The starting design was a 120-residue nanobody (VHH) against the ribonuclease P protein component from Desulfovibrionales. All structures and binding effects described here were predicted rather than measured.

Target sequence: MGSLNFPRHLRLVRRPQFQACYAGGRRYQTKHFIIFVRPNGRDYWRLGITASRKIGPAVLRNRIKRLVREAFRLNQHLVPPGLDYVVVSKKRTDLPGLNLDMVQKQLMQLFQQIAPRTEKDLEQDPRA

Starting nanobody: QVQLVESGGGMVQPGGSLRLSCAASGFNVGTAKMSWVRRAPGKGPEWVSDIGGIDGKTYYADSVKGRFTISRDNAKNTLYLQMNSLKPEDTALYYCVKVWTEDFKLKYSWGQGTQVTVSS

Predicted starting complex, target first:
């Protein structure tokens, strides 16, 4: 079950939405995840999470999904808008030790790769 | 096409309050990432506050925390900045900004700005 504090329309739930990201998206990697990112034509981001049965039992898979959702929720101001994100959990022996801090750090590196955020973010409009 | 029109600026004494408005058209303010940015005389732009798209989570620069409140009225498609306990250093041209991503780059649409002047 998804988090009650994660809005429904921010979730990718249908297979065609996931497939569009796999087929037409940019592919990024972190230590524990492969992330596919695709423009979605909207003003907001959406998130889908895949954790294959091969990575472990349902309790572990659901915990990983919850950690990723929470990391996105807590860092929404840093998530580039207008993109669909499909986060795929890698098969790894160290997944049981995964925690929120580790996931947040990996996602912050990802967001900076996608759309670098610096003190210069505001220099894109020369009117000032 | 995206349009952002700020209003509600003016002259006010230190300790006073103002409420800025930003009327938006061409997109839904309730789903977009929106920001207030200010430019003081002779200085570069300074980020003031963000409101997240759908969940409405707010974020503030340290210099304005506790004094300013960002909000929106989705029915009126309008963004607001309530500014309390104003100081002379808050004097600036205040812009409403829509943030989006194009070709994996952050892009910004700016309004024309509304002037806030805080002086005795």
């Amino acid at each position: 079950m998804g988090s009650l504090n994660f809005p429904r329309h921010l979730r990718l739930v249908r297979r065609p939405q996931f497939q569009a990201c796999y087929a037409g998206g940019r592919r990024y990697q972190t230590k524990h995840f492969i992330i596919f990112v695709r423009p979605n034509g909207r003003d907001y981001w959406r998130l889908g999470i895949t954790a294959s049965r091969k990575i472990g039992p349902a309790v572990l898979r659901n915990r990983i999904k919850r950690l990723v959702r929470e990391a996105f929720r807590l860092n929404q101001h840093l998530v580039p808008p207008g993109l669909d994100y499909v986060v795929v959990s890698k098969k790894r022996t160290d997944l049981p030790g995964l925690n929120l801090d580790m996931v947040q750090k990996q996602l912050m590196q990802l967001f900076q790769q996608i759309a670098p955020r610096t003190e210069k973010d505001l220099e894109q409009d020369p009117r000032a | 096409q995206v349009q952002l029109v700020e209003s509600g600026g003016g002259m006010v004494q230190p300790g006073g309050s103002l409420r800025l408005s930003c009327a938006a058209s061409g997109f839904n303010v309730g789903t977009a990432k929106m920001s207030w940015v200010r430019r003081a005389p002779g200085k570069g732009p300074e980020w003031v506050s963000d409101i997240g798209g759908i969940d409405g989570k707010t974020y503030y620069a340290d210099s304005v925390k506790g004094r300013f409140t960002i909000s929106r009225d989705n029915a009126k498609n309008t963004l607001y900045l309530q500014m309390n306990s104003l100081k002379p250093e808050d004097t600036a041209l205040y812009y409403c900004v829509k943030v989006w991503t194009e070709d994996f780059k952050l892009k910004y649409s700016w309004g024309q700005g509304t002037q806030v002047t805080v002086s005795s």

Numbering runs sequentially along each chain, with no antibody scheme. In CDR3, Phe104 lay against target Arg26, Val37, Pro39 and Leu83, Thr101 hydrogen-bonded to the backbone of target Pro81, and Lys98 formed a salt bridge with target Asp43. CDR1 placed Ala32 against that same aspartate, while its Lys33 hydrogen-bonded to the backbone of target His77. CDR2 covered target Pro7, His9, Tyr44, Gln76 and His77, and parts of the framework met the target's C-terminal tail.

Each trial was built on, and compared with, the best design up to that point, called the working design.

## Trial 1: K57N and K105R

Lys57 in CDR2 sat near the like charge of target Arg73, and Lys105 in CDR3 had no consistent partner. With asparagine and arginine in their places, the modelled interaction got stronger, and both changes were kept.

Asn57 rested on target Leu4 and hydrogen-bonded to the backbone of target Asn5, which also gained a backbone hydrogen bond with binder Asp55. Arg105 only grazed target Ala115. Relief of charge repulsion plausibly contributed, but the two changes were not separated here.

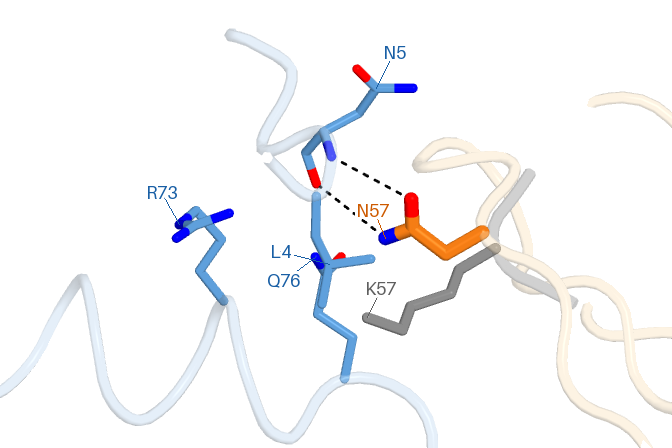
K57N, with the old side chain in gray, the new one in orange, and target Leu4, Asn5, Arg73 and Gln76 in blue. These views use one predicted model apiece and draw its polar contacts as dashes; the text goes by what most predictions agree on, which may be fewer bonds.

## Trial 2: V99T

Val99 in CDR3 made only glancing contact with target Pro81. Threonine left the modelled interface about as good as before, and the working design stayed. Thr99 settled against the proline, while binder Asp55 lost its backbone hydrogen bond to target Asn5. Valine and threonine have similar branched shapes, which probably explains the tolerance.

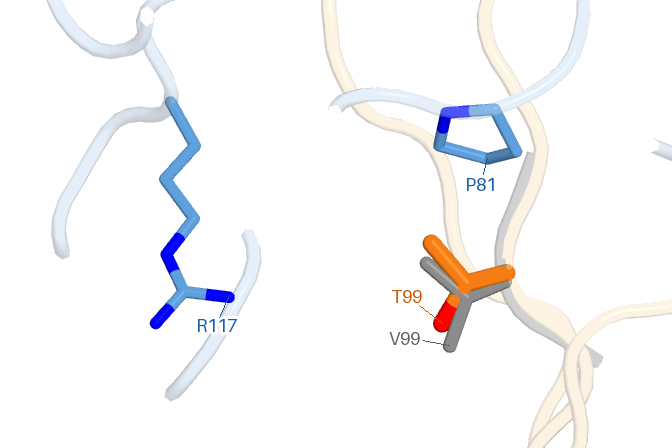
V99T beside target Pro81 and Arg117.

## Trial 3: D55G and K98G

Asp55 in CDR2 contacted target Asn5, Pro7 and Gln76, and Lys98 in CDR3 paired with target Asp43. Turning both into glycine was expected to reduce affinity sharply, and the pair was dropped. The variant could not be placed reliably on the target. Losing the salt bridge, losing packing and loosening two loops were all possible causes.

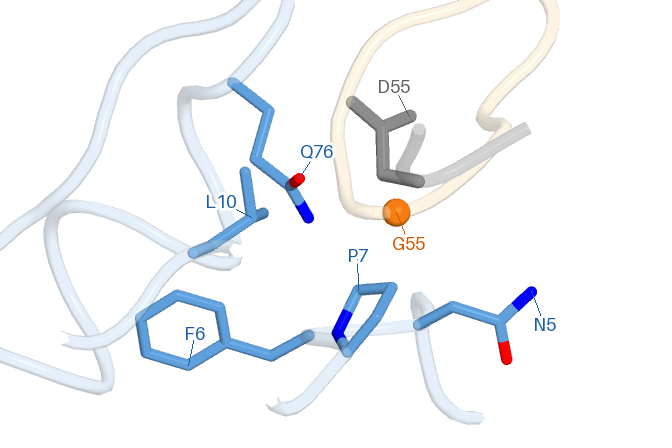
D55G laid onto the working design's pose, near target Asn5, Pro7 and Gln76.

## Trial 4: A32V and Y59D

Ala32 in CDR1 sat against target Asp43, and Tyr59 in CDR2 leaned on target His77. With valine and aspartate substituted, the modelled interface deteriorated badly, so neither was kept. No dependable pose emerged. Valine may have crowded a tight spot, or aspartate may have been a poor substitute for an aromatic ring against the histidine.

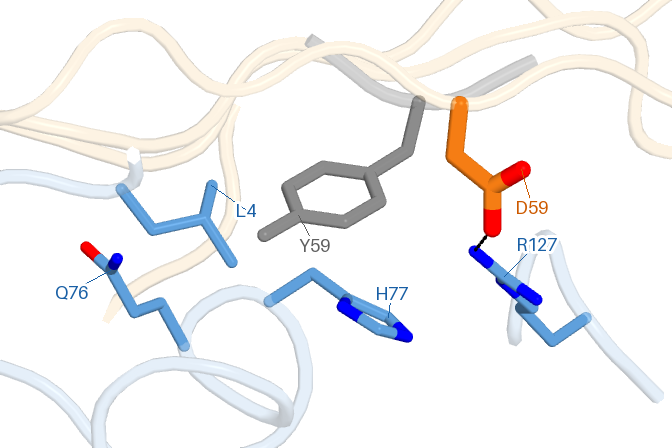
Y59D with target Leu4, Gln76, His77 and Arg127.

## Trial 5: V99D and F104Y

Both changes fell in CDR3, where Val99 brushed target Pro81 and Phe104 covered target Arg26, Val37, Pro39, Leu83 and Ile114. The combination was computed to be strongly unfavorable and was discarded. Its binding geometry was uncertain, but a charge and a hydroxyl are both costly to bury against mostly nonpolar surface, so either could have been responsible.

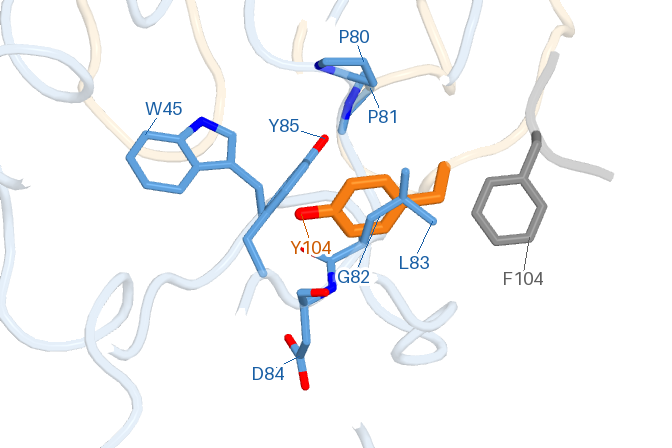
F104Y superimposed on the working design's pose, with target Trp45 and the stretch from Pro80 to Tyr85.

## Trial 6: D50W and L106S

Asp50 in CDR2 just reached target Arg117, while Leu106 in CDR3 lay against that arginine and target Ala115. Introducing tryptophan and serine made the modelled interaction much weaker, and the working design stood. Without a trustworthy pose, the cause remained open: tryptophan might have been too bulky, and serine might have given up useful hydrophobic contact.

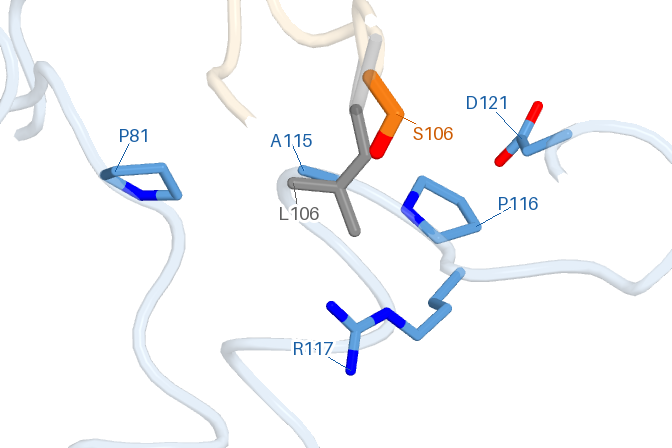
L106S overlaid on the working design's pose, near target Ala115, Pro116 and Arg117.

## Trial 7: F104D

This time binder Phe104 alone was changed, putting aspartate where the ring had covered the patch around target Val37, Pro39 and Leu83. The change was expected to hurt severely and was rejected. The new contacts could not be assigned with confidence. Although target Arg26 offered a nearby positive charge, a short carboxylate probably could not replace a broad nonpolar face.

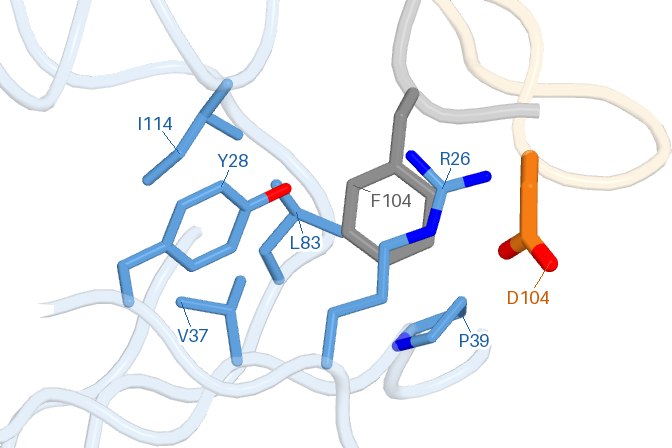
F104D laid onto the working design's pose, among target Arg26, Val37, Pro39 and Leu83.

## Trial 8: Y59F and L106F

Binder Tyr59 rested on target His77, and binder Leu106 on target Ala115 and Arg117. When both became phenylalanine, the modelled interface deteriorated, and the pair was set aside. The variant had no well-defined placement. The tyrosine hydroxyl may have mattered, or a rigid ring may have fitted less well than leucine.

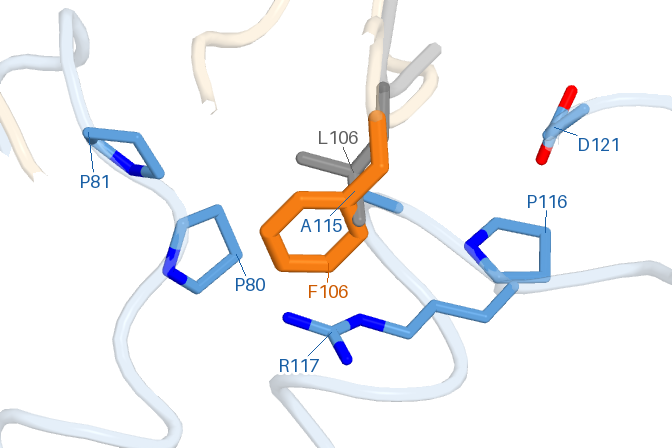
L106F with target Pro80, Pro81, Ala115, Pro116 and Arg117.

## Trial 9: F104L

Leucine replaced binder Phe104 over the patch formed by target Arg26, Val37, Pro39, Leu83 and Ile114. This was expected to reduce affinity, though less drastically than aspartate, and phenylalanine stayed. The pose was again unreliable. Hydrophobicity alone seemed insufficient, perhaps because leucine lacks the reach and flat face of the ring.

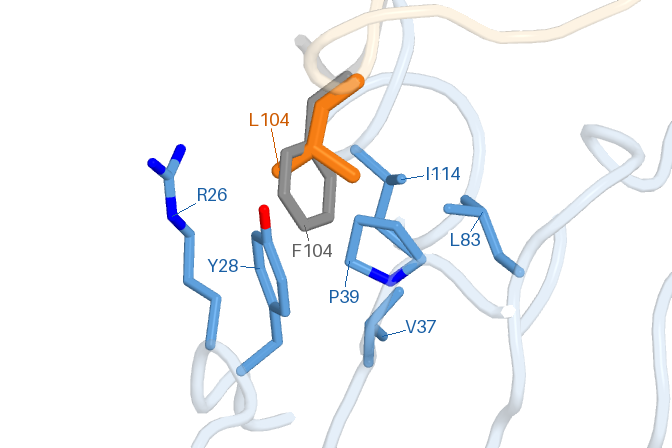
F104L among target Arg26, Tyr28, Val37, Pro39, Leu83 and Ile114.

## Trial 10: F27L and F104L

Phe27 in CDR1 skimmed target Asp43, while binder Phe104 occupied the patch around target Val37. Leucine at both positions was computed to be unfavorable and was not adopted. No convincing pose was found. The result resembled that of F104L alone, so losing the CDR3 ring could account for it, with no clear effect from F27L.

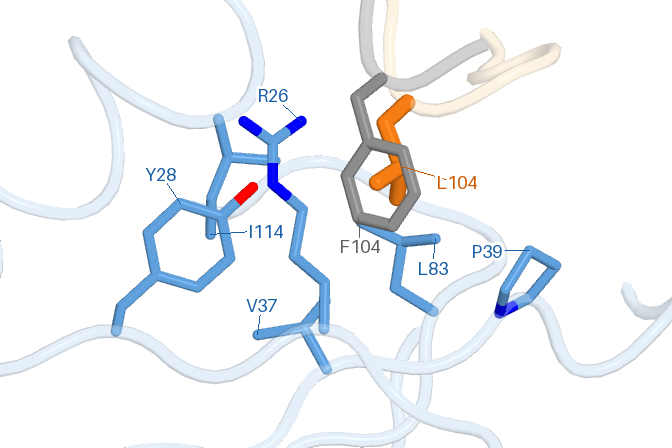
F104L in the double variant, with target Arg26, Val37, Pro39 and Leu83.

## Trial 11: F27Y and F104D

Binder Phe27, at the edge of target Asp43, now became tyrosine, and binder Phe104, on the nonpolar patch, became aspartate. The modelled interaction got far weaker, and both changes were dropped. The contacts were uncertain, but F104D had caused a similar loss alone, so this trial said little about tyrosine at position 27.

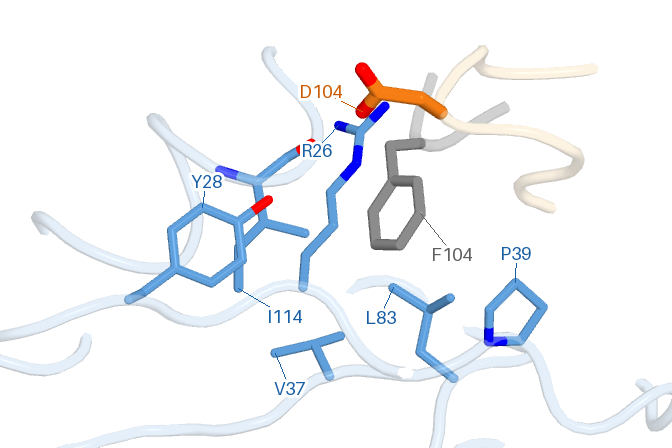
F104D from the double variant, overlaid on the working design's pose beside target Arg26, Val37, Pro39 and Leu83.

## Trial 12: G52I and V99T

Gly52 in CDR2 had no stable contact with the target, and binder Val99 lightly touched target Pro81. With isoleucine and threonine, the modelled interface improved, and this variant became the working design.

Ile52 packed against target Gln76 and His77, while Thr99 only brushed target Pro81 and Pro126. Nearby, binder Ile54 lost contact with target Leu10, and binder Asp55 lost both its backbone hydrogen bond to target Asn5 and its packing against target Gln76. Since V99T alone had been neutral on the same background, G52I was the likely source of the gain, presumably by filling space that glycine left empty.

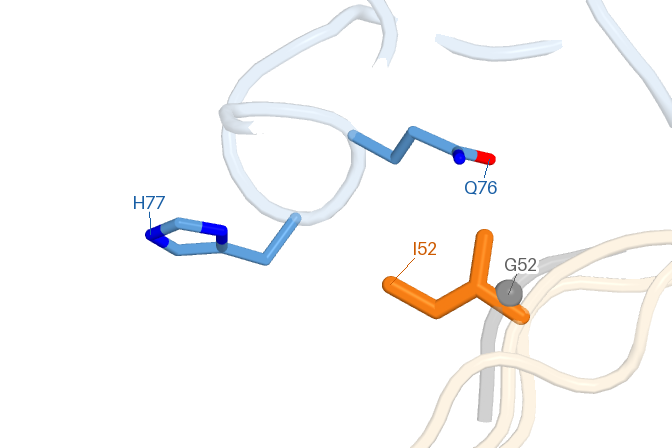
G52I next to target Gln76 and His77.

## Trial 13: W100F

Trp100 in CDR3 had only marginal contact with target Pro81. Phenylalanine there was expected to enhance affinity and was carried forward. The smaller ring touched the same proline just as lightly, so the contacts did not explain the improvement.

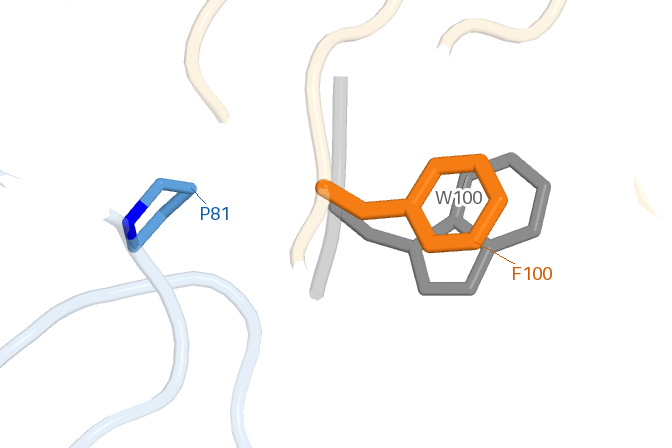
W100F beside target Pro81.

## Trial 14: R105K

Binder Arg105, which by now lay against target Thr118, was returned to lysine. Predicted affinity was essentially unchanged, and arginine remained. Lysine found no steady partner, suggesting that the threonine contact was worth little. This also hinted that K57N had mattered more in the first trial, although the background had since changed.

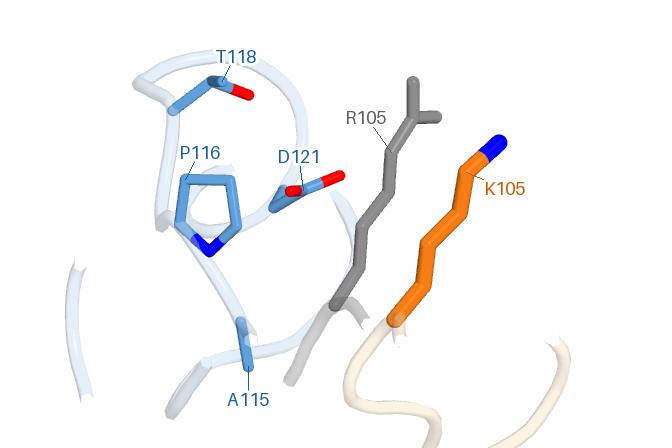
R105K with target Ala115, Pro116, Thr118 and Asp121.

## Trial 15: N57H

In the current working design, Asn57 in CDR2 only grazed target Gln76. Histidine was computed to be roughly neutral and was not taken up. It made faint contact with target Arg73 and Gln76. This peripheral position appeared to accept either polar, largely uncharged side chain.

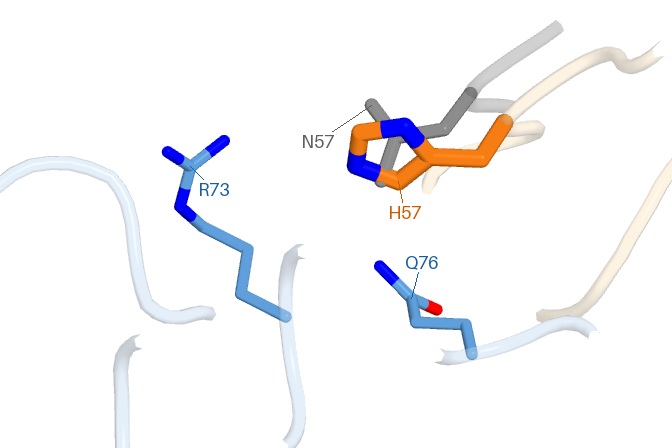
N57H near target Arg73 and Gln76.

## Trial 16: I52V and I54P

In CDR2, Ile52 lay on target Gln76 and His77, and Ile54 on target His9 and Tyr44. Valine and proline together were expected neither to help nor to hurt appreciably, so the isoleucines stayed. Val52 kept only target His77, while Pro54 held its predecessor's partners and added target Leu10. A small loss may have offset a small gain, or both sites may simply tolerate compact nonpolar residues.

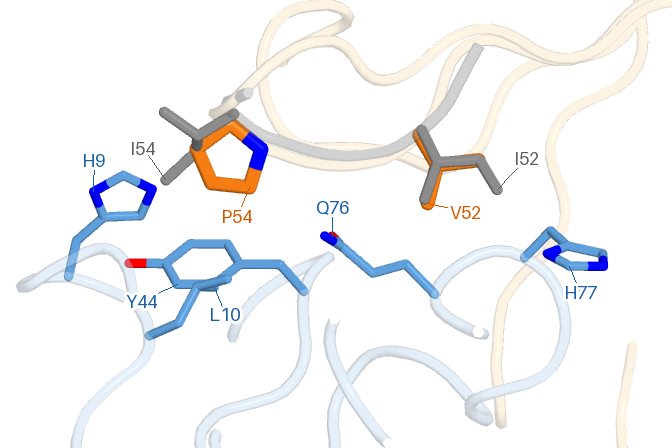
I52V and I54P with target His9, Leu10, Tyr44, Gln76 and His77.

## Trial 17: A32N and R105A

Binder Ala32 sat against target Asp43, and binder Arg105 against target Thr118. With asparagine and alanine, the modelled interaction became much weaker, and the pair was rejected.

The nanobody shifted on the target. Its Asn32 and Thr31 both hydrogen-bonded to target Asp43, but Lys98 lost its salt bridge to that residue and Thr31 came off target Tyr44. Binder Ala105 scarcely reached target Ala115, and binder Tyr108 gained contact with target Asp121. Since position 105 had tolerated losing its contact before, the larger residue at 32 was the likelier cause, though it was not tested alone. The new hydrogen bonds apparently did not repay what was displaced.

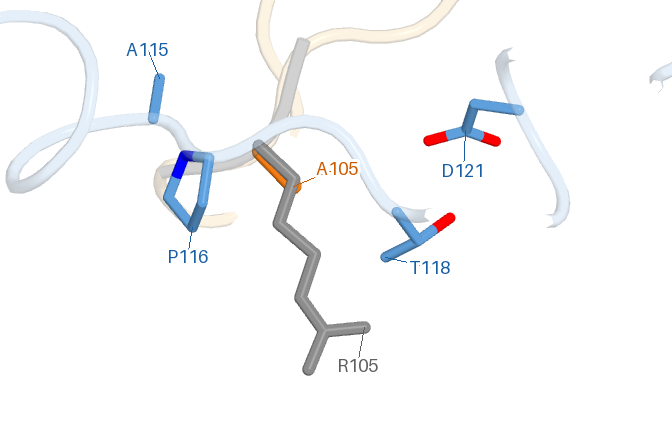
R105A with target Ala115, Pro116, Thr118 and Asp121.

## The final design

The best design overall came from trial 13 and carried G52I, K57N, V99T, W100F and K105R. Its modelled interaction was far stronger than that of the start, although the interface was predicted with only moderate confidence.

Final sequence: QVQLVESGGGMVQPGGSLRLSCAASGFNVGTAKMSWVRRAPGKGPEWVSDIIGIDGNTYYADSVKGRFTISRDNAKNTLYLQMNSLKPEDTALYYCVKTFTEDFRLKYSWGQGTQVTVSS

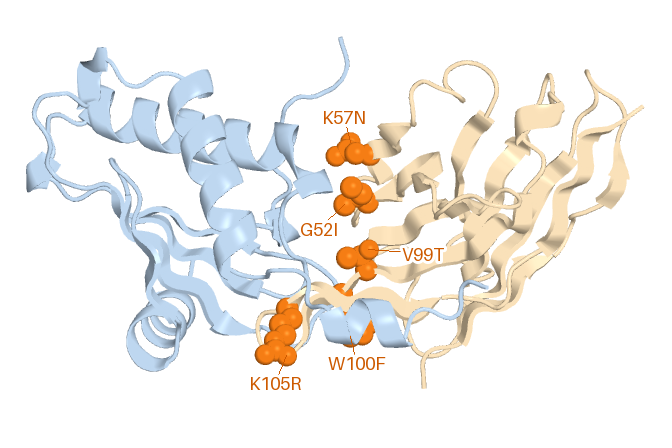
The whole final complex, with the target in pale blue, the binder in pale orange, and side chains that differ from the start as orange spheres.

## What this target wants

The predictions most clearly favored phenylalanine at binder position 104, over target Arg26, Val37 and Pro39. They also favored a branched nonpolar residue at 52 against target His77, and a nonpolar one at 54 against target His9 and Tyr44. The best model retained hydrogen bonds from binder Lys33 and Thr101 to the target backbone, though neither residue was varied.

On the weaker evidence of paired changes, the predictions favored keeping the binder's small Ala32 and positive Lys98 at target Asp43, its Asp55 at target Pro7, its Tyr59 on target His77, and its Leu106 against target Pro80 and Ala115. Binder position 100 did better with phenylalanine than with tryptophan. There was some freedom at 57 (asparagine or histidine), 99 (valine or threonine) and 105 (arginine or lysine).

The predictions argued against a smaller or acidic residue at binder position 104 and, more tentatively, against extra bulk at 32, loss of the Lys98 salt bridge, or a positive charge beside target Arg73.